# Minibinder variants against a bacterial 2-oxo-4-hydroxy-4-carboxy-5-ureidoimidazoline decarboxylase

Target sequence: MTGERLAGYINSLPDHRARTALARCCGSRHWVDAMLAARPFPSDAALFAAAEREWWALRREDWLEAFGHHPRIGERASDPWARSEQAGVRGAGAGAGDETRAALAQGNREYEDRFGYVFLICATAKSAGEMLDALRGRLANDPATELRVAAGEQAKITRLRLDKVTAS

Starting binder, the first template: QFEKYLPLYTERPQRLIRRIVELYQEGDEAARRYLSSLSAEDIDVLMSFFKFHSPEYYKWLKRLLQ

In silico complex, binder last:
Amino acid sequence: MTGERLAGYINSLPDHRARTALARCCGSRHWVDAMLAARPFPSDAALFAAAEREWWALRREDWLEAFGHHPRIGERASDPWARSEQAGVRGAGAGAGDETRAALAQGNREYEDRFGYVFLICATAKSAGEMLDALRGRLANDPATELRVAAGEQAKITRLRLDKVTAS
Amino acid sequence: QFEKYLPLYTERPQRLIRRIVELYQEGDEAARRYLSSLSAEDIDVLMSFFKFHSPEYYKWLKRLLQ
Repeated sequence: MTGERLAGYINSLPDHRARTALARCCGSRHWVDAMLAARPFPSDAALFAAAEREWWALRREDWLEAFGHHPRIGERASDPWARSEQAGVRGAGAGAGDETRAALAQGNREYEDRFGYVFLICATAKSAGEMLDALRGRLANDPATELRVAAGEQAKITRLRLDKVTAS
Repeated sequence: QFEKYLPLYTERPQRLIRRIVELYQEGDEAARRYLSSLSAEDIDVLMSFFKFHSPEYYKWLKRLLQ
């Protein structure tokens, strides 16, 4: 079951369907092109290794393209995968959540003003408070450090989304 | 709307998607005529894109293609 299921599925798709599936995972055109060019993948491990390798081979503008496809933490997302990933933010809303969501909204504005792209964090299994703490800590990073941290969060999101491609 | 996703695709899918968005505003008959001029591969491109990005457009296109 595991080990070749994702690779077999992606390998079997016509180019345009594979492109759509990969684009759901990472919104960088150059990453999507590189993954398509790397088909066929001999295993899931090979696919994941290619996903990682091609992501870290990209330039700044390619990373920023991918970041631009994410909603701000705390905003309503139309994309089901993005909505599921932020479930912890919604779960914090029952009493103190309005204050935390307001703080996240303010933090998002400060982050975007400072760095020029949305605050990106792999939110699965994180509370709203944990995300707010991470945001506040990362605001102190110099821009080069923060860009690499954000790219690392995108890589985590890409991996989680790749796992979802065959789950439905 | 969909413009931020289009750079992820090559030029022909981009043209197909943009035209469908325009035709959504114009009405069903114009859209049916356009769809009837497309290859099966072109139709699959549109259906694959909208299945993920817009249940509204996906359902609309399915209805027109029946």

All structures and outcomes described here are model predictions, not experimental results.

## 1. Position 52

If glutamate is introduced in place of the binder's Phe52, the predicted verdict for binding is impairment. In the template, this helix 4 ring lies against target Arg24, whereas the variant has no reliable docked arrangement. Glutamate could in principle pair with arginine, but a broad, nonpolar face probably suits this site better.

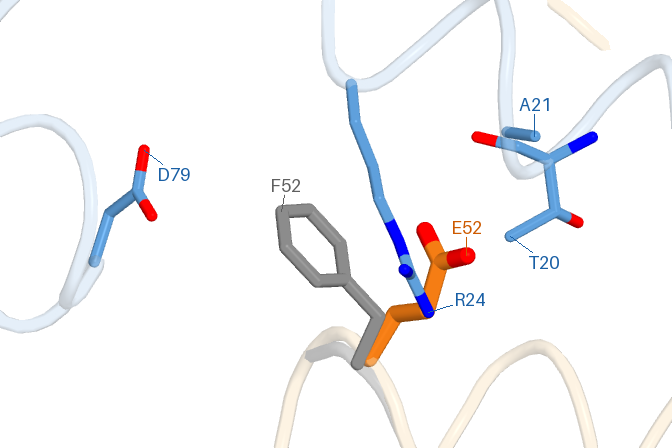
Glutamate in place of Phe52, near target Thr20 and Arg24, with the old side chain gray, the new one orange and target residues blue. These views use one predicted model apiece and draw its polar contacts as dashes; the text follows the consensus of the predictions, so the two can differ.

## 2. Position 8

The predicted effect of glutamate in place of Leu8, judged against the template, is a reduction in binding. This helix 1 leucine nestles against target Ala23, Gly27, Ser28 and Arg29, while its backbone hydrogen-bonds to Arg19. The variant cannot be placed with confidence, perhaps because a carboxylate is costly to shield from water in such a close-fitting site.

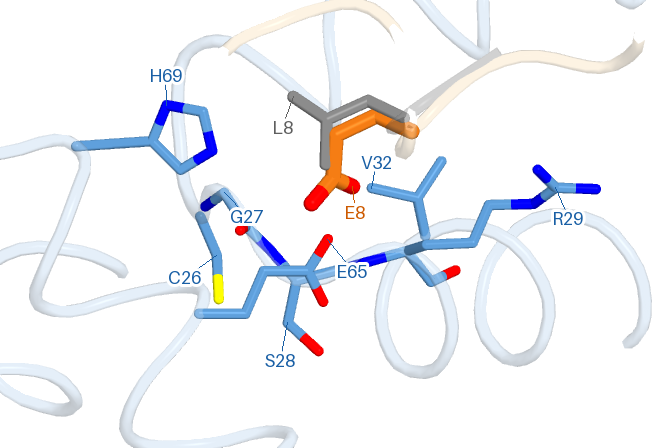
Glutamate in place of Leu8, with target Gly27, Ser28 and Arg29.

## 3. Positions 5 and 10

For the variant with glutamine in place of Tyr5 and isoleucine in place of Thr10, we expect weaker binding than the template's. Tyr5, in helix 1, rests on target His69, while the loop residue Thr10 only grazes target Arg19 and Arg29. The variant's position on the target is uncertain. Loss of the aromatic contact is a plausible cause, but the two mutations cannot be separated.

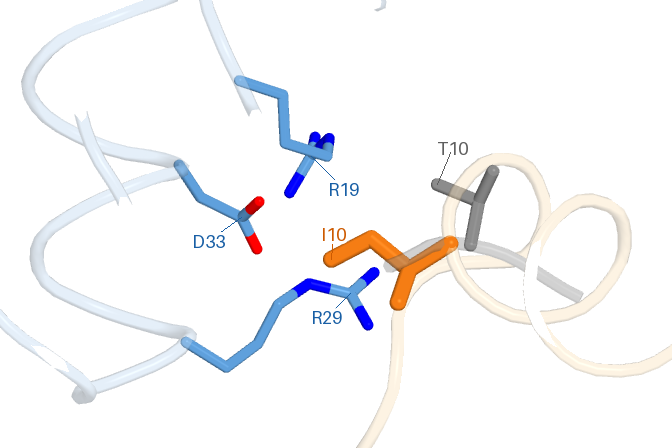
Isoleucine in place of Thr10, with target Arg19, Arg29 and Asp33.

## 4. Position 44

With threonine in place of Asp44, binding is predicted to be impaired. The helix 4 aspartate lies against target His16, hydrogen-bonds to it and forms a salt bridge with Arg17. No dependable complex emerges for the variant. Threonine can form hydrogen bonds, but it probably cannot stand in for a carboxylate that engages both residues.

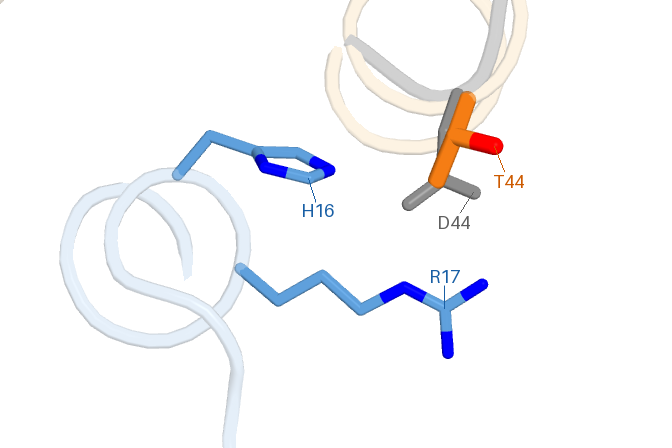
Threonine in place of Asp44, with target His16 and Arg17.

## 5. Position 8

The computed effect of lysine in place of Leu8 is a reduction in binding. Leucine's fit against target Ala23 and the Gly27–Ser28 loop gives way to an ill-defined docking. Lysine may be repelled by target Arg19 and Arg29, but since glutamate also fares poorly, the simpler inference is that this site favors a nonpolar side chain over either charge.

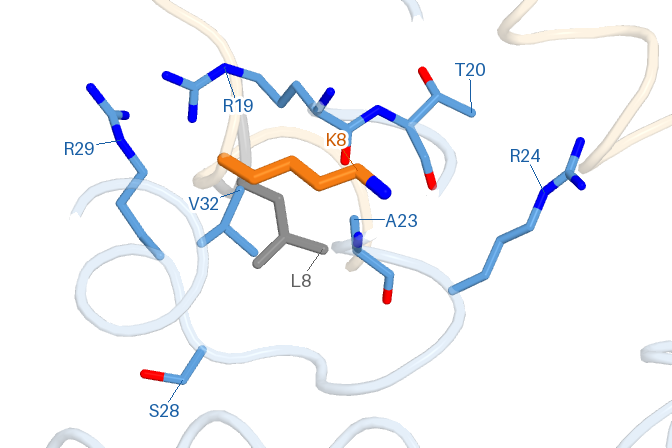
Lysine in place of Leu8, with target Arg19, Ala23, Ser28 and Arg29.

## 6. Positions 13 and 53

For the variant with aspartate in place of Pro13 and tryptophan in place of His53, we expect much stronger binding than the template's. Neither original residue makes a lasting contact with the target. Trp53, in helix 4, now lies against target Arg24, whose flat guanidinium group and aliphatic stem both suit an indole ring. Asp13, in helix 2, comes near the like charge of target Asp15, which is unlikely to help. Tryptophan is the likelier source of the gain, although this pair does not isolate it. Both mutations enter the template.

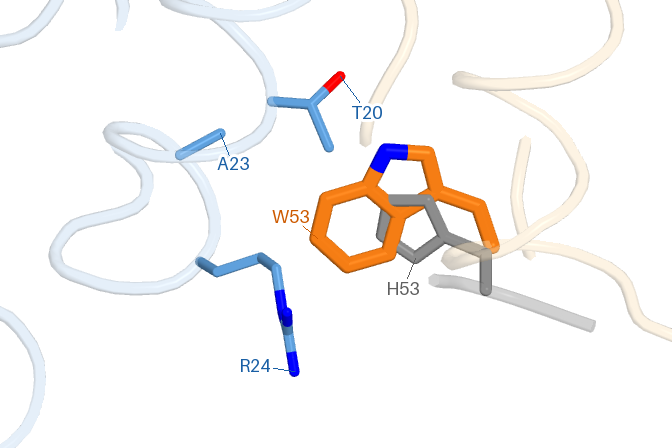
Tryptophan in place of His53, with target Thr20, Ala23 and Arg24.

## 7. Positions 8 and 9

If valine is introduced in place of Leu8 and leucine in place of Tyr9, the predicted verdict is severe impairment. Tyr9, in the loop beside Leu8, covers target Arg19 and Thr20, hydrogen-bonds to Thr20 and makes a backbone hydrogen bond to Arg29. The variant has no trustworthy binding mode. Valine may be too short to fill the site by target Ala23, and leucine lacks tyrosine's ring and hydroxyl, so either mutation could be responsible.

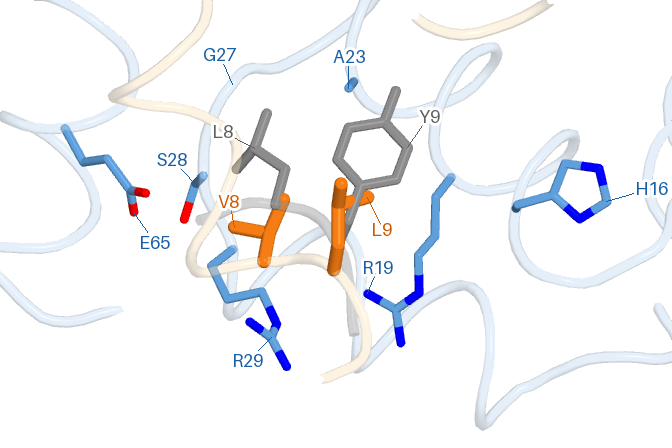
Valine in place of Leu8 and leucine in place of Tyr9, with target Arg19, Ala23 and Arg29.

## 8. Position 4

The predicted effect of glycine in place of Lys4, judged against the template, is an improvement in binding. The helix 1 lysine leans on target His69, which glycine hardly reaches, so the contacts do not explain the gain. Removing a positive charge near an arginine-rich surface is one possible reason. Gly4 is carried forward.

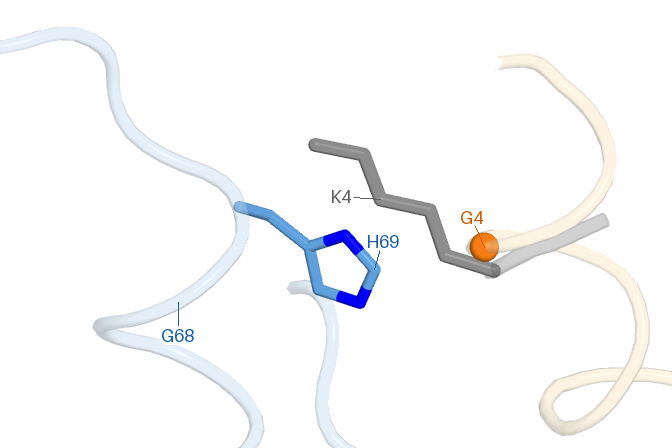
Glycine in place of Lys4, with target Gly68 and His69.

## 9. Position 13

For the variant with asparagine in place of Asp13, we expect binding on par with the template's. Both side chains merely brush target His16. Elsewhere, binder Ser48 gains contact with target Arg17, and Trp53 with target Thr20, without a net benefit. The charge at position 13 appears to matter little, and the template keeps aspartate.

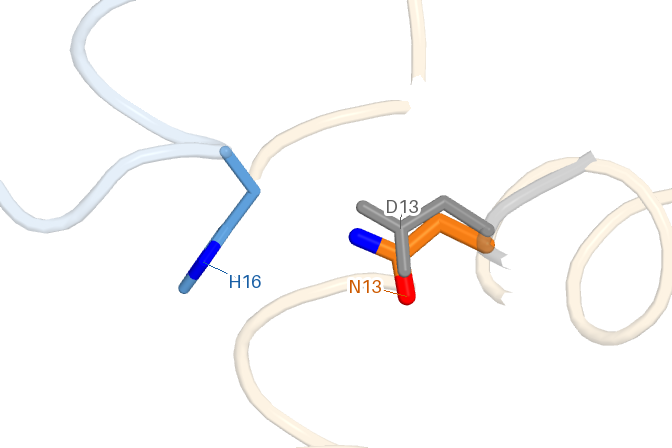
Asparagine in place of Asp13, with target His16.

## 10. Position 48

With aspartate in place of Ser48, binding is predicted to improve. The helix 4 serine makes only glancing contact with target His16, Arg17 and Thr20. Aspartate settles against Arg17 and Thr20 and hydrogen-bonds to the latter. Its slightly longer reach probably closes a gap, and its negative charge suits the basic surroundings. Asp48 joins the template.

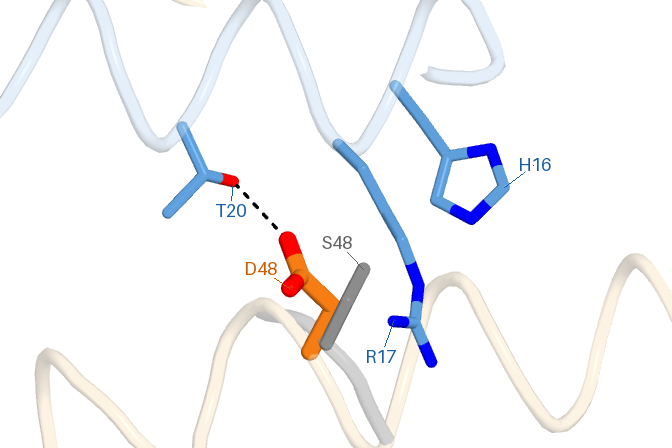
Aspartate in place of Ser48, with target His16, Arg17 and Thr20.

## 11. Position 44

The modelled effect of glutamate in place of Asp44 is a reduction in binding. The hydrogen bond to target His16 and the salt bridge to Arg17 both disappear, leaving only a faint touch on His16. Binder Asp48 picks up contact with His16, but this does not compensate. Because charge is conserved, the extra methylene probably carries the carboxylate out of position.

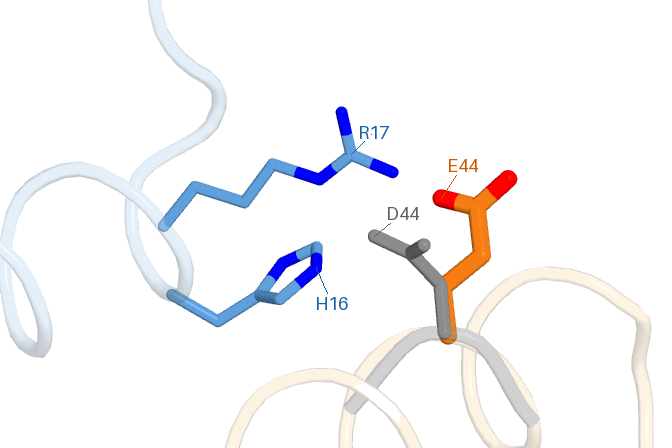
Glutamate in place of Asp44, with target His16 and Arg17.

## 12. Position 7

For the variant with serine in place of Pro7, we expect much weaker binding than the template's. This helix 1 proline accepts a backbone hydrogen bond from target Arg29, and without it the docking becomes uncertain. Serine has the same carbonyl, so the contact alone does not explain the loss. Proline's ring may hold the backbone in a shape that presents Leu8 and Tyr9 to the target.

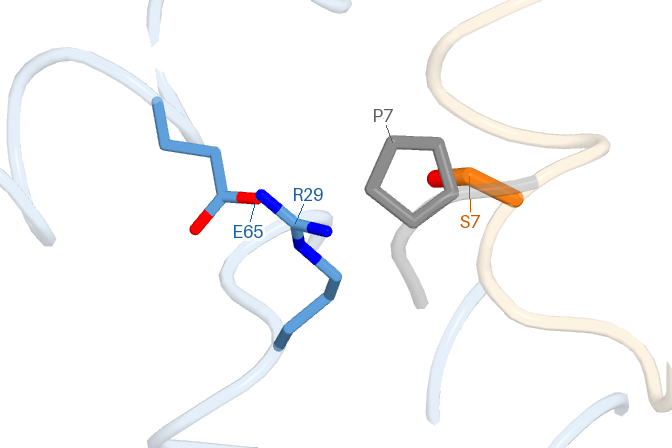
Serine in place of Pro7, with target Arg29 and Glu65.

## 13. Positions 12 and 48

If aspartate is introduced in place of Arg12 and glutamate in place of Asp48, the predicted verdict is impairment. Position 12, in helix 2, has no persistent target contact with either residue. Glu48 still lies against target Arg17 and Thr20, but trades the hydrogen bond to Thr20 for a salt bridge with Arg17. The exchange may be unfavorable, or the charge reversal at position 12 may disturb the binder itself.

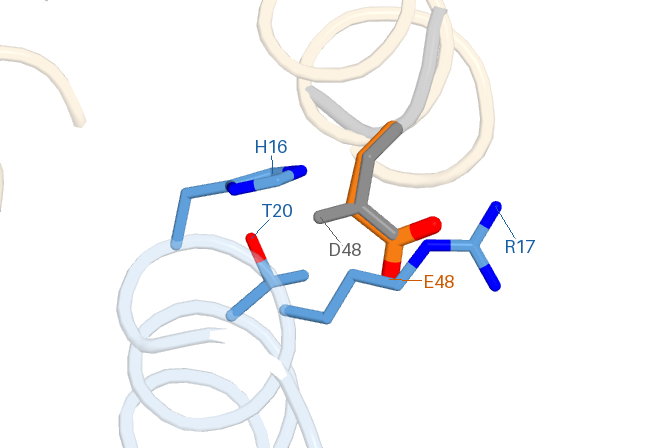
Glutamate in place of Asp48, with target His16, Arg17 and Thr20.

## 14. Positions 44 and 48

The predicted effect of asparagine in place of both Asp44 and Asp48 is a large reduction in binding. Asn44 loses the salt bridge to target Arg17 and the hydrogen bond to His16, which it now scarcely meets. Asn48 keeps the hydrogen bond to target Thr20 and rests on His16 and Arg17. The lost bonds point toward position 44, but removing negative charge at either site could contribute.

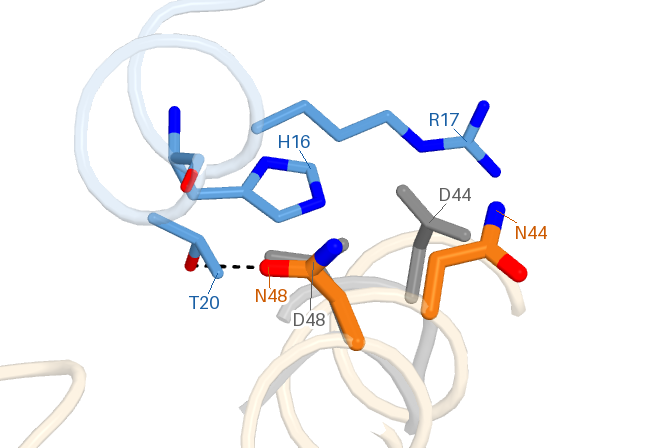
Asparagine in place of Asp44 and Asp48, with target His16, Arg17 and Thr20.

## 15. Positions 8 and 52

For the variant with lysine in place of Leu8 and valine in place of Phe52, we expect far weaker binding than the template's. In the template, Leu8 fills the site by target Ala23, and Phe52 spans target Thr20 and Arg24. The variant finds no convincing placement. Lysine was already unfavorable alone, so any further cost from valine's smaller surface remains unresolved.

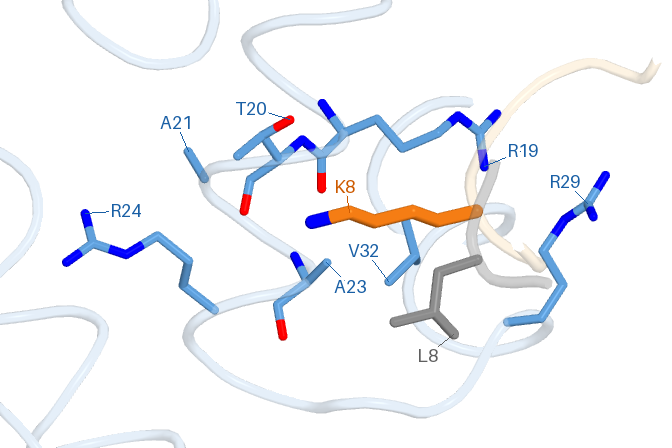
Lysine in place of Leu8, with target Arg19, Thr20, Ala23 and Arg29.

## 16. Positions 5 and 7

With threonine in place of Tyr5 and tryptophan in place of Pro7, binding is predicted to be severely impaired. The mutations remove both the ring that rests on target His69 and the proline whose backbone engages target Arg29, and the complex is poorly defined. This agrees with the earlier variants at both positions, although losing proline could be sufficient by itself.

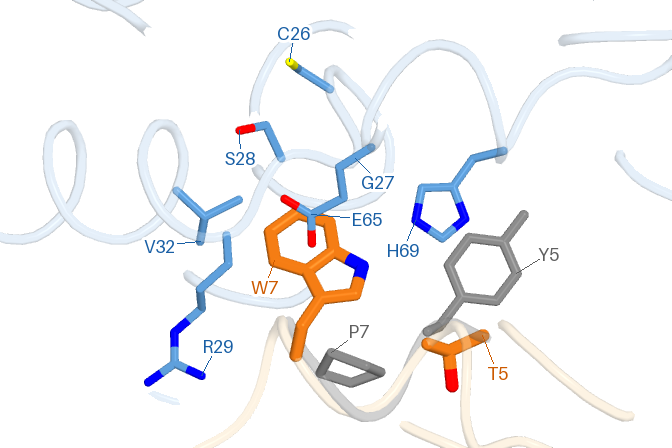
Threonine in place of Tyr5 and tryptophan in place of Pro7, with target Arg29, Glu65 and His69.

## 17. Position 53

The computed effect of histidine in place of Trp53, judged against the template, is a large reduction in binding. Tryptophan covers target Ala23 and Arg24, whereas the smaller, more polar histidine maintains no contact. This reversion isolates position 53 and supports tryptophan as the main source of the gain in variant 6.

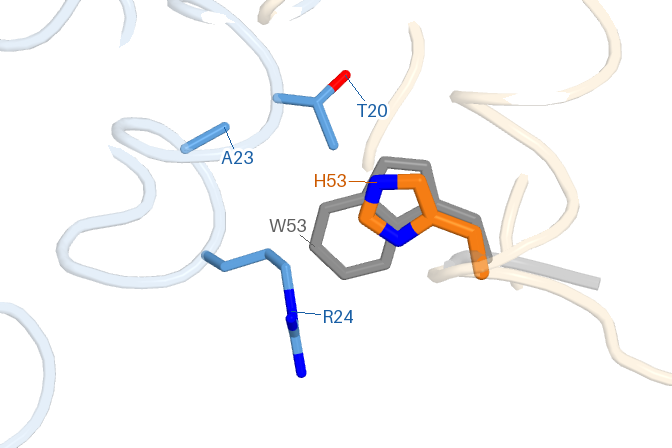
Histidine in place of Trp53, with target Thr20, Ala23 and Arg24.

## Final design and target preferences

The best design overall is variant 10, which differs from the start by Gly4, Asp13, Asp48 and Trp53. It is predicted to bind far better than the starting binder, with a confidently modelled interface.

Final sequence: QFEGYLPLYTERDQRLIRRIVELYQEGDEAARRYLSSLSAEDIDVLMDFFKFWSPEYYKWLKRLLQ

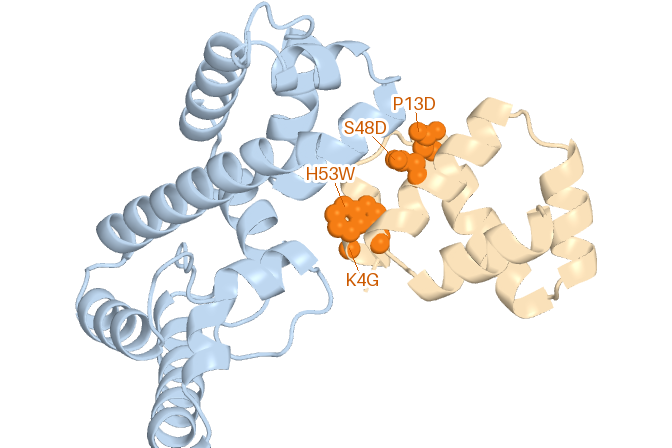
The whole final complex, with the target pale blue, the binder pale orange and side chains that differ from the start as orange spheres.

The predictions favor a binder that grips the target helix running from His16 to Arg24 with two segments. In the first, nonpolar Leu8 fits against target Ala23 and the following loop, and Pro7 probably sets the backbone geometry. Tyr9 engages target Arg19, Thr20 and Arg29, and Tyr5 rests on target His69, although neither tyrosine was mutated alone. Glycine is preferred to lysine at position 4, while position 13 accepts aspartate or asparagine.

In the second segment, helix 4, the predictions favor short acidic side chains at one end and large aromatic ones at the other. Asp44 and Asp48 meet target His16, Arg17 and Thr20, with binder Val45 also against His16. Phe52 and Trp53 cover target Thr20, Ala23 and Arg24.

The models disfavor charge at position 8, loss of Pro7, a longer or neutral residue at 44, and replacement of the large rings at 52 and 53. Although the site is rich in arginine, acidic residues appear to help only where their length and placement fit.